# Nanobody design against an MGMT family protein

The target was an MGMT family protein from Thermoprotei.

Target sequence: MAEIIYALVQLIPLGFVTTYGEIAKVLGLSPRYVGKVLSTNRKPIVIPCHRVIMSNRDIGSYTINERKSRYFKRRLLELENVKFTSKGKVSKECIIKLFDVFGG

Starting nanobody, numbered sequentially along the chain: QVQLAETGGGLVQPGGARTLSCAASESLSSLILMGWYRQAPGKPRELVAEIFFDGHTQYGDSLKGRFTISRDNAANTVNLQMNNLAPEDTALYYCNALALRGLSFYDYWGQGTQVTVSS

The predicted pose of the binder on its target:
Amino acid sequence: MAEIIYALVQLIPLGFVTTYGEIAKVLGLSPRYVGKVLSTNRKPIVIPCHRVIMSNRDIGSYTINERKSRYFKRRLLELENVKFTSKGKVSKECIIKLFDVFGG
Amino acid sequence: QVQLAETGGGLVQPGGARTLSCAASESLSSLILMGWYRQAPGKPRELVAEIFFDGHTQYGDSLKGRFTISRDNAANTVNLQMNNLAPEDTALYYCNALALRGLSFYDYWGQGTQVTVSS
């Protein structure tokens, strides 16, 4: 199950993000379970879990080698040219709705 | 493989100050961050301070602004200034670095340097 989540995350192109809810919908899982699986990711360059955010467009938590850092996640997204609003939310134009692509 | 060497530990009187230094075996330009953790006997390791490649710093909650982290890119060192030390600061202090190697992030750790605050 974790490897299917990782495979789907690898389809998110540079400069874009999706949400835990979108992945969960595509796979028939809970968003909480998706988040737990992504927090154990040991290969974050290959499996870009930093491109998975909350449904309210908040970037959420980011874990790397059991270290939590929202700051690092924000910086990775900025380096990839993901756009943010003045409220610190990811701009809607950068969000891919995976369920619309694969669910429908 | 990054090797980290801590210096500056030892015995300190309460209220005293001490600077820890960590030398990296390679240029800091390939490192995402460097920092300090500490561990007292029987307790979990806790973050003391870390500094990112862009100069952003973060500190552990228990330290209340008494500690300051800085880096010297030319010397490939990261320094921890510790002020107003108390017996609860007694611990083994570990230098840490996070590096990107190929497609993975790796944590590197020093062997640690002991700081002991006696009454």
């Amino acid at each position: 199950m974790a490897e299917i989540i990782y495979a789907l995350v690898q389809l998110i192109p540079l400069g874009f993000v999706t949400t835990y809810g979108e992945i969960a919908k595509v796979l028939g899982l809970s968003p909480r379970y998706v988040g737990k699986v992504l927090s154990t990711n040991r290969k974050p360059i290959v499996i870009p879990c930093h491109r998975v955010i909350m449904s309210n467009r908040d970037i959420g938590s980011y874990t790397i080698n059991e270290r939590k850092s929202r700051y690092f996640k924000r910086r990775l997204l900025e380096l990839e040219n993901v756009k943010f609003t003045s409220k610190g939310k990811v701009s809607k134009e950068c969000i891919i709705k995976l369920f619309d692509v694969f669910g429908g | 493989q990054v090797q980290l060497a801590e210096t500056g530990g030892g015995l300190v009187q309460p209220g005293g100050a001490r600077t820890l230094s960590c030398a990296a075996s390679e240029s800091l330009s390939s490192l995402i961050l460097m920092g300090w953790y500490r561990q007292a006997p029987g307790k979990p390791r806790e973050l003391v301070a870390e500094i990112f490649f862009d100069g952003h710093t973060q500190y552990g909650d228990s330290l209340k602004g008494r500690f300051t982290i800085s880096r010297d890119n030319a010397a490939n060192t990261v320094n921890l200034q510790m002020n107003n030390l108390a017996p609860e600061d007694t611990a083994l202090y570990y230098c840490n670095a996070l590096a990107l190697r190929g497609l993975s992030f790796y944590d590197y750790w020093g062997q640690g340097t002991q700081v002991t605050v006696s009454s």

Every structure and binding outcome described here was computed, and none was measured.

## CDR3 and position 52 of CDR2

Once Ser104Gln was made in CDR3, the predicted interaction with the target was about the same as in the starting design. Serine and glutamine both only grazed the target's Arg42, so the longer polar side chain found little to use. The starting design remained the incumbent, the best design so far.

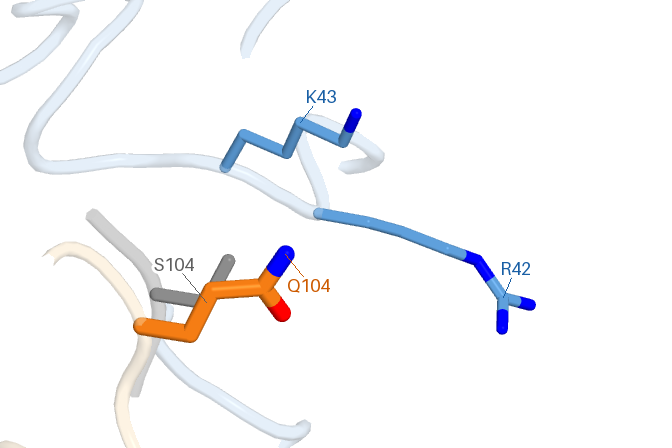
Ser104Gln near the target's Arg42 and Lys43, with the old side chain gray, the new one orange and target residues blue. Throughout, dashed lines are the polar contacts of just the one model drawn; only those that persist from model to model count as bonds in the text.

After Phe52Tyr/Leu103Thr, the predicted affinity was essentially unchanged. In CDR2, Tyr52 added a hydrogen bond to the target's Ser69 and still lay against its Tyr71, but lost the contact with Phe72. In CDR3, residue 103 traded the target's Ile45 for Val46. Gains and losses may have cancelled, and the incumbent stayed.

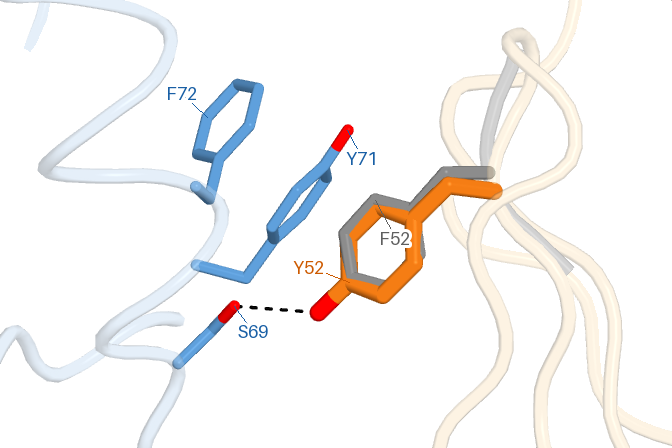
Phe52Tyr beside the target's Ser69, Tyr71 and Phe72.

The Leu103Ile/Phe105Leu variant was modelled as binding less tightly than the incumbent and could not be placed reliably on the target. The binder's Leu103 had touched the target's Ile45, while Phe105 had nestled among Pro44, Ile45, Ile64 and Phe72, with a backbone hydrogen bond to Asn65. Leucine may fill that hydrophobic site less well than a ring, though either change could have been responsible.

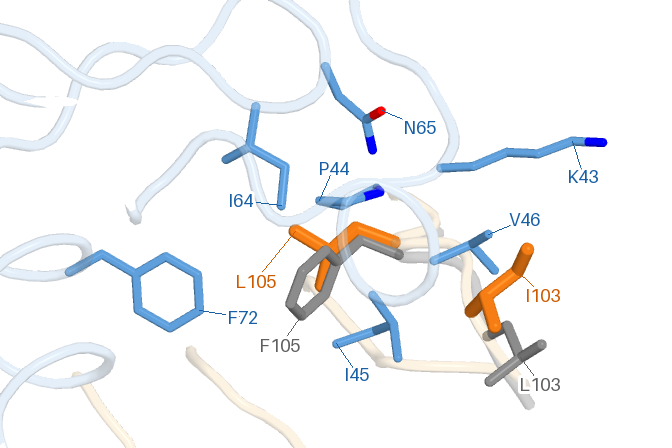
Leu103Ile/Phe105Leu overlaid on the earlier pose, near the target's Lys43 to Val46, Ile64 and Phe72.

Upon Phe52Tyr/Leu103Thr/Ser104Gln, the complex was predicted to form more readily, and this variant became the incumbent. Tyr52 now bonded to the target's Ser69 while keeping both Tyr71 and Phe72, and Thr103 reached both Ile45 and Val46. Changes that had been neutral in separate variants thus helped together. Gln104 still only skimmed the target's Arg42, so its own contacts did not explain why.

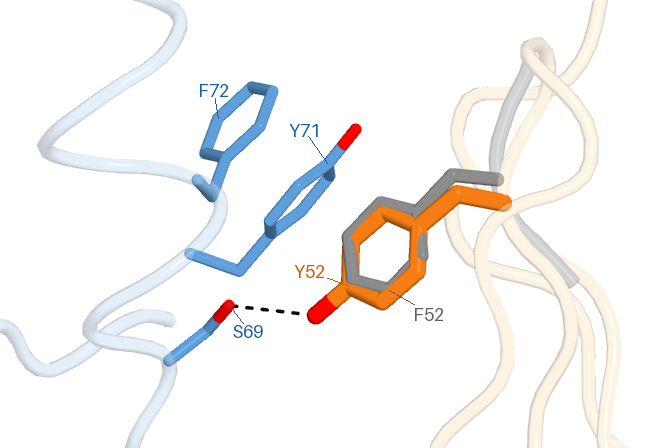
Phe52Tyr with the target's Ser69, Tyr71 and Phe72.

Given Leu98Pro/Leu100Ile/Phe105Ile, all in CDR3, the variant was expected to fall far short of the incumbent, and no dependable binding mode emerged. Leu98 had rested against the target's Ile64 and Arg67, and Leu100 against Ile45. Proline restricts the backbone and isoleucine lacks the broad face of Phe105, so either might have unseated the loop.

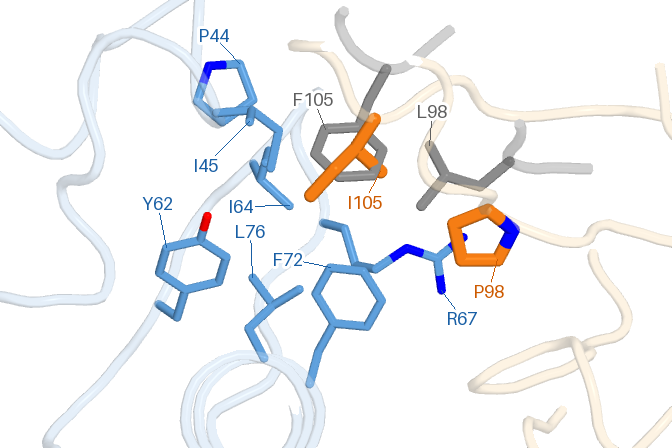
Leu98Pro and Phe105Ile near the target's Pro44, Ile45, Ile64, Arg67 and Phe72.

## CDR2 against the target helix

Once His56Met was made, the modelled interaction was severely undermined, leaving the binder's placement uncertain. His56 had leaned on Tyr71 of the target's helix. Methionine has neither a ring nor a hydrogen-bond donor in its side chain, and this position may need some polar character.

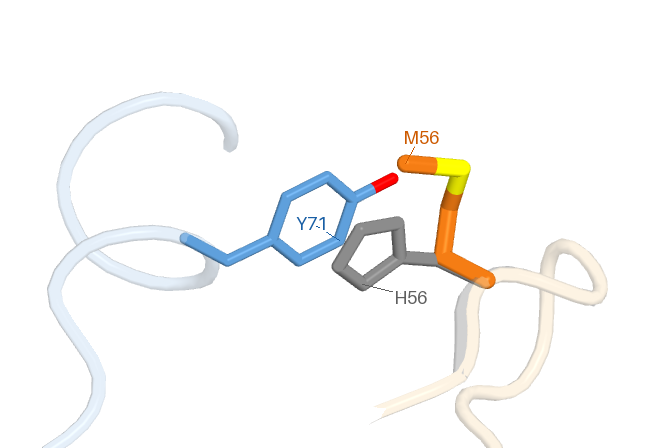
His56Met overlaid on the earlier pose beside the target's Tyr71.

After Asp54Phe, the predicted affinity was much lower, again without a trustworthy pose. Asp54 had touched and hydrogen-bonded to the target's Tyr71 and formed a salt bridge with Arg75. Phenylalanine can supply neither polar interaction, which probably mattered more than any hydrophobic surface it offered.

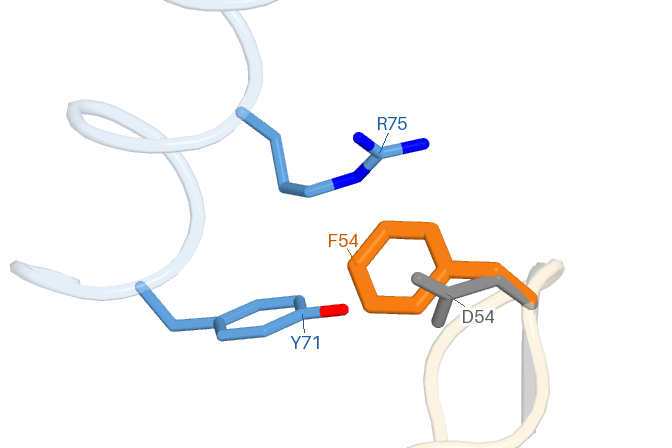
Asp54Phe overlaid on the earlier pose, with the target's Tyr71 and Arg75.

## Around the target's Ile45 and Arg67

The Leu100Ile/Tyr106Val variant was predicted to bind more tightly and became the incumbent. Residue 100 stayed against the target's Ile45, and residue 106 remained at the fringe of Asn65. The new feature lay elsewhere: a hydrogen bond between the backbones of the binder's Thr103 and the target's Ile45. Isoleucine and valine, both beta-branched, may have nudged CDR3 into a shape that allowed it.

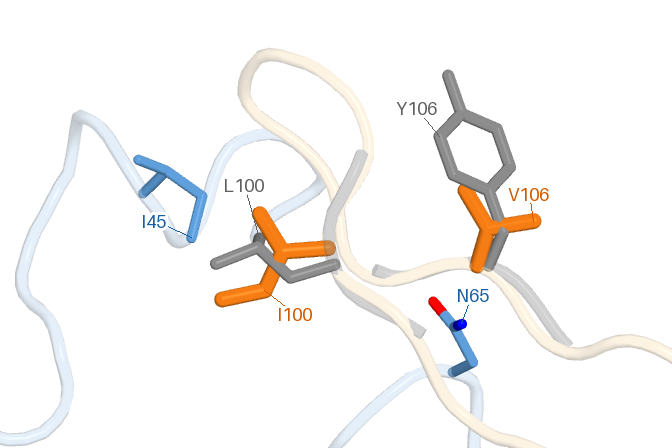
Leu100Ile/Tyr106Val with the target's Ile45 and Asn65.

Upon Leu33Glu/Tyr52Gln, the modelled complex formed far less readily. In CDR1, Glu33 turned a nonpolar contact with the target's Arg67 into a salt bridge, but the binder's Glu50 lost its own bridge to that arginine. Gln52 hydrogen-bonded to the target's Arg75 and gave up Ser69, Tyr71 and Phe72, while the binder's Asp54 also let go of Tyr71. The new polar contacts, including some from the binder's Tyr37 and His56, apparently did not make up for these losses.

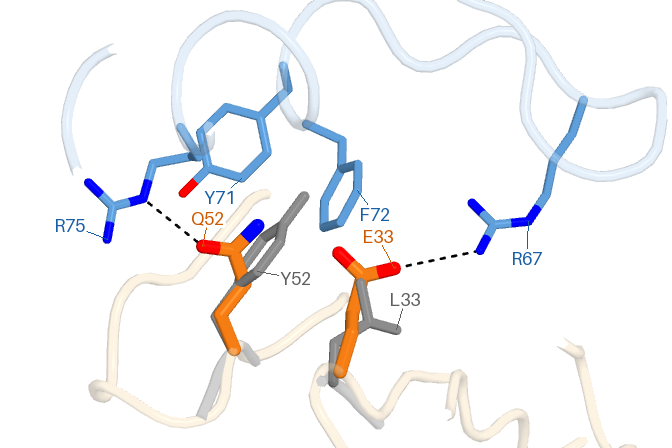
Leu33Glu/Tyr52Gln with the old binder laid onto the new pose, near the target's Arg67, Tyr71, Phe72 and Arg75.

Given Leu98Arg, the variant was expected to surpass the incumbent, and it was carried forward. Leucine had touched only the target's Ile64, whereas arginine's long aliphatic stem also reached Phe72. That reach seemed to outweigh a like charge near the target's Arg67, which lost its salt bridge to the binder's Glu50. Neighbors shifted too: Leu33 replaced Ile32 against the target's Phe72, framework Tyr37 replaced Leu33 against Arg67, and Tyr52 gained Arg75.

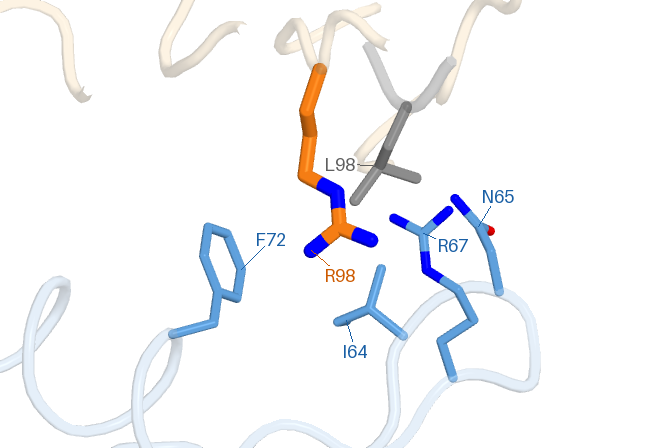
Leu98Arg among the target's Ile64, Asn65, Arg67 and Phe72.

Once Glu50Tyr/Asn96Gln/Thr103Ile was made, the predicted interaction was greatly weakened, with no well-defined pose. Glu50 in CDR2 and Asn96 in CDR3 had only brushed the target's Tyr71 and Arg67, respectively, and larger residues may have crowded the interface. Thr103 had fitted against the target's Lys43 and Val46 while its backbone bonded to Ile45, an arrangement isoleucine may have disturbed. The effects could not be separated.

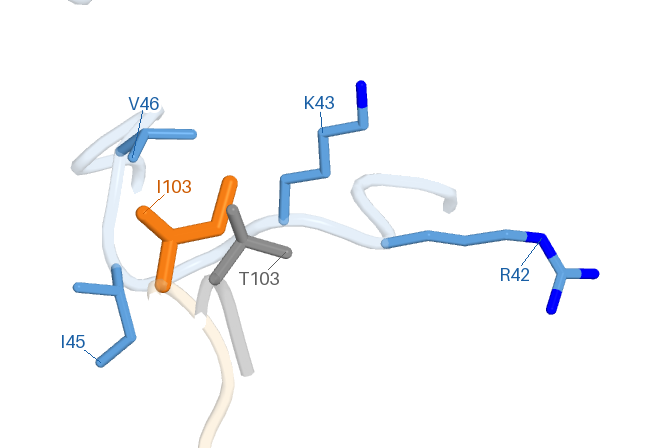
Thr103Ile overlaid on the earlier pose, beside the target's Arg42, Lys43, Ile45 and Val46.

## The Tyr71 and Arg75 face and the Ile64 patch

After Leu31Phe/His56Lys, the predicted affinity was higher, making this the incumbent. Residue 31 in CDR1 had no consistent target contact before or after. Lys56 kept histidine's contact with the target's Arg75, but lost a hydrogen bond to Tyr71 and brought two positive charges together. These contacts did not account for the gain.

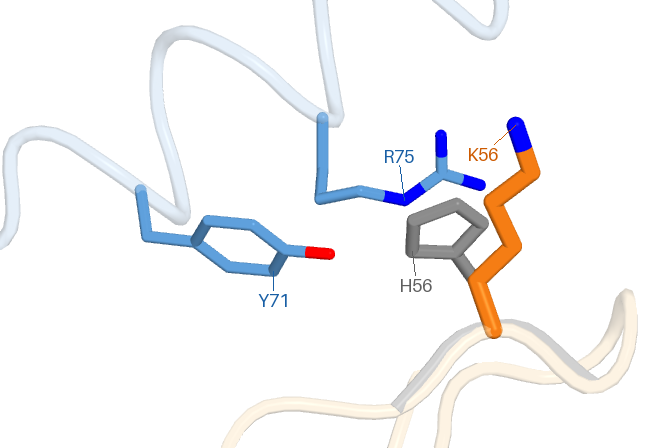
His56Lys beside the target's Tyr71 and Arg75.

The variant carrying the reversion Arg98Leu was modelled as binding far less tightly than the incumbent. Leucine touched the target's Arg67 and Phe72 but lost Ile64, and the binder's framework residues Tyr37 and Trp109 came away from Arg67. Removing an apparent charge repulsion therefore did not help, perhaps because Arg98 supported the surrounding contacts.

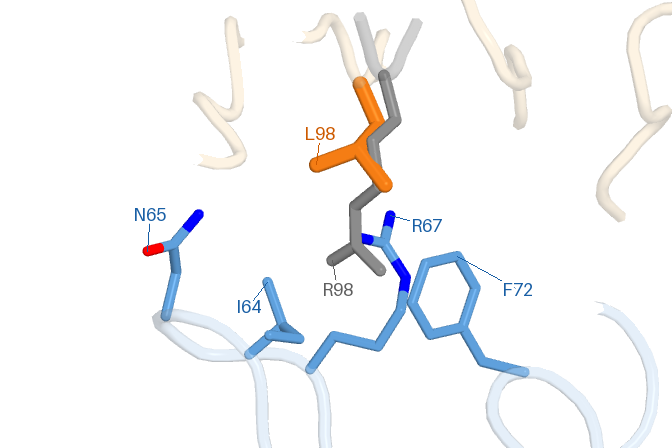
Arg98Leu with the target's Ile64, Asn65, Arg67 and Phe72.

Upon Thr57Ser/Gln58Asn in CDR2, the complex was predicted to form more readily, and both changes were kept. Residue 57 lost its backbone hydrogen bond to the target's Tyr71, while Asn58 preserved glutamine's contact with that ring. Over in CDR3, Arg98 gained a hydrogen bond to the backbone of the target's Ile64. The smaller side chains may have let the binder settle differently.

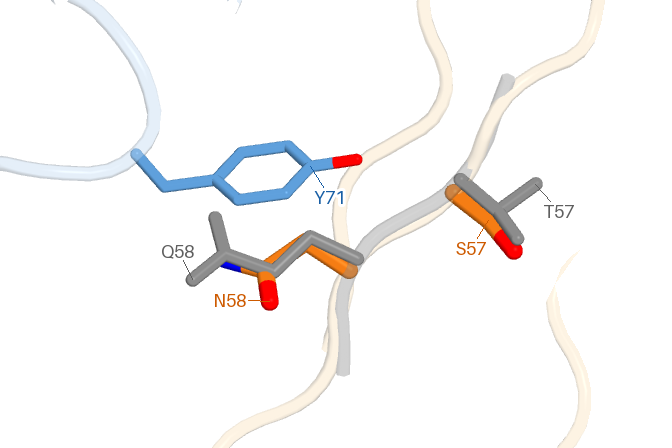
Thr57Ser/Gln58Asn next to the target's Tyr71.

Given Tyr52Trp/Phe105Gln, the variant was expected to bind much more weakly than the incumbent. Trp52 kept tyrosine's contacts along the target helix and added Leu79. Gln105 kept its backbone bond to the target's Asn65 but lost Ile45 and Leu76, and the binder's Arg98 lost its new hydrogen bond. A polar amide in a hydrophobic site was the likelier culprit, although tryptophan was never tried alone.

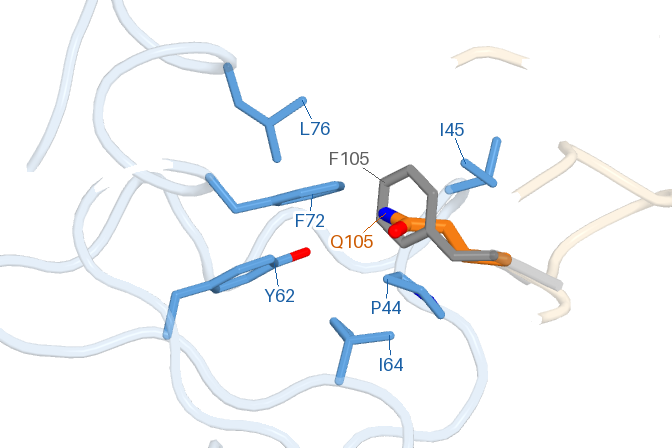
Phe105Gln amid the target's Pro44, Ile45, Tyr62, Ile64, Phe72 and Leu76.

Once Ser57Ile/Asn58Asp was made, the computed interaction was badly undermined. Residue 57 stayed peripheral, moving from the target's Tyr71 to Arg75. Asp58 kept Tyr71 and added a salt bridge to Arg75. The target's Tyr71 picked up the binder's Leu47 and Asp61 but lost Tyr52, suggesting a less favorable seating of CDR2.

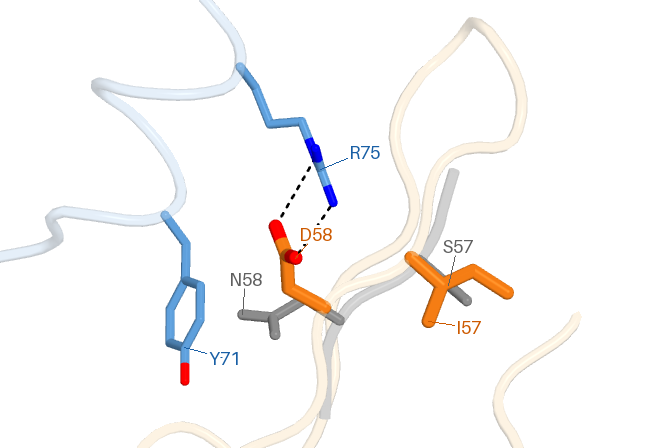
Ser57Ile/Asn58Asp with the target's Tyr71 and Arg75.

After Asn58Asp/Thr103Leu, the predicted affinity was far lower. Asp58 again bridged to the target's Arg75, and Tyr52 again lost Tyr71, which pointed to the aspartate without isolating it. Leu103 touched the target's Ile45 but gave up the backbone bond to it, along with threonine's contacts to Lys43 and Val46.

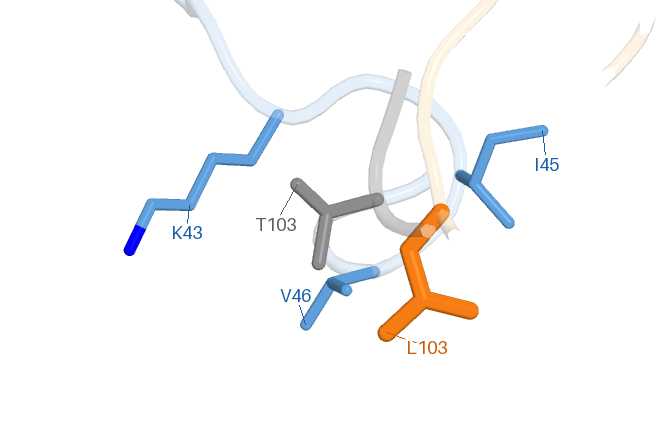
Thr103Leu beside the target's Lys43, Ile45 and Val46.

## Charged residues facing the target's arginines

The Asp107Lys variant was predicted to bind far less tightly than the incumbent and yielded no convincing pose. In CDR3, Asp107 had hydrogen-bonded to the target's Asn65 and formed a salt bridge with Arg67. Reversing the charge presumably replaced that attraction with repulsion, in a region that already held the binder's Arg98.

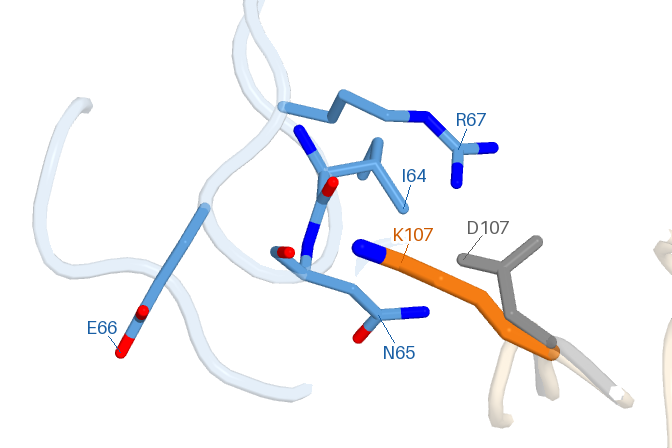
Asp107Lys overlaid on the earlier pose, near the target's Ile64, Asn65, Glu66 and Arg67.

Upon Asp54Phe/Lys56Arg, the modelled complex formed far less readily, and its geometry was unreliable. Asp54Phe removed the acidic partner of the target's Arg75, while Arg56 retained a positive charge where lysine had lain against that arginine. Asp54Phe had already been costly alone, so little could be concluded about Arg56.

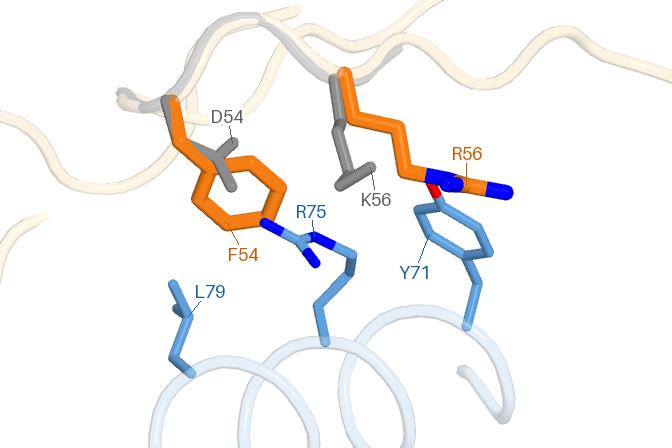
Asp54Phe/Lys56Arg overlaid on the earlier pose, with the target's Tyr71, Arg75 and Leu79.

## What the target wants from a binder

The best design overall was the incumbent established by Thr57Ser/Gln58Asn. It carried Leu31Phe/Phe52Tyr/His56Lys/Thr57Ser/Gln58Asn/Leu98Arg/Leu100Ile/Leu103Thr/Ser104Gln/Tyr106Val and was predicted to bind far better than the start, with a confidently modelled interface.

Final sequence: QVQLAETGGGLVQPGGARTLSCAASESLSSFILMGWYRQAPGKPRELVAEIYFDGKSNYGDSLKGRFTISRDNAANTVNLQMNNLAPEDTALYYCNARAIRGTQFVDYWGQGTQVTVSS

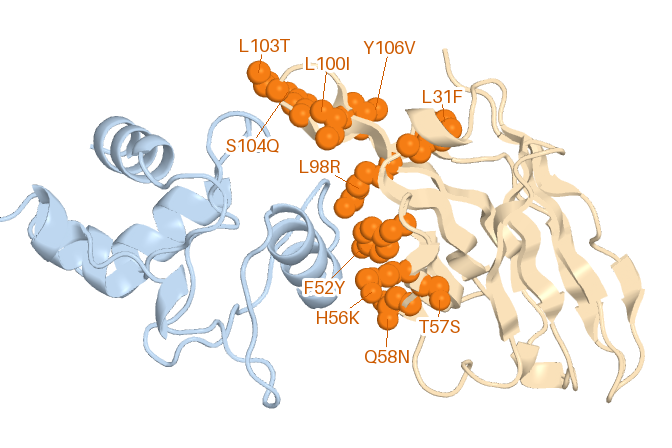
The final complex, with the target pale blue, the binder pale orange and side chains that differ from the start as orange spheres.

In CDR3, the predictions favored phenylalanine at 105, filling the hydrophobic site formed by the target's Pro44, Ile45, Ile64, Phe72 and Leu76. Beside it, they favored the long Arg98, which spanned the target's Ile64 and Phe72 and bonded to the Ile64 backbone. Hydrophobic Ile100 and small Thr103 held the target's loop around Ile45, though both arrived with other changes.

Each of the target's two central arginines called for an acidic partner: Asp107 for Arg67, which was also flanked by the binder's Tyr37 and Trp109, and Asp54 for Arg75. Along the target helix, the predictions favored an aromatic residue at binder position 52, tyrosine in the best design, against Tyr71, Phe72 and Arg75. They also leaned toward a polar or basic residue at 56 and a neutral amide at 58.

The predictions argued against losing either aspartate, putting methionine at 56 or returning 98 to leucine. Less directly, they disfavored replacing the ring at 105 or adding acids at 33 or 58. Charge alone was a poor guide: variants with new salt bridges fared badly when the aromatic contacts at 52 were disturbed, while Arg98 and Lys56 were accommodated beside the target's arginines.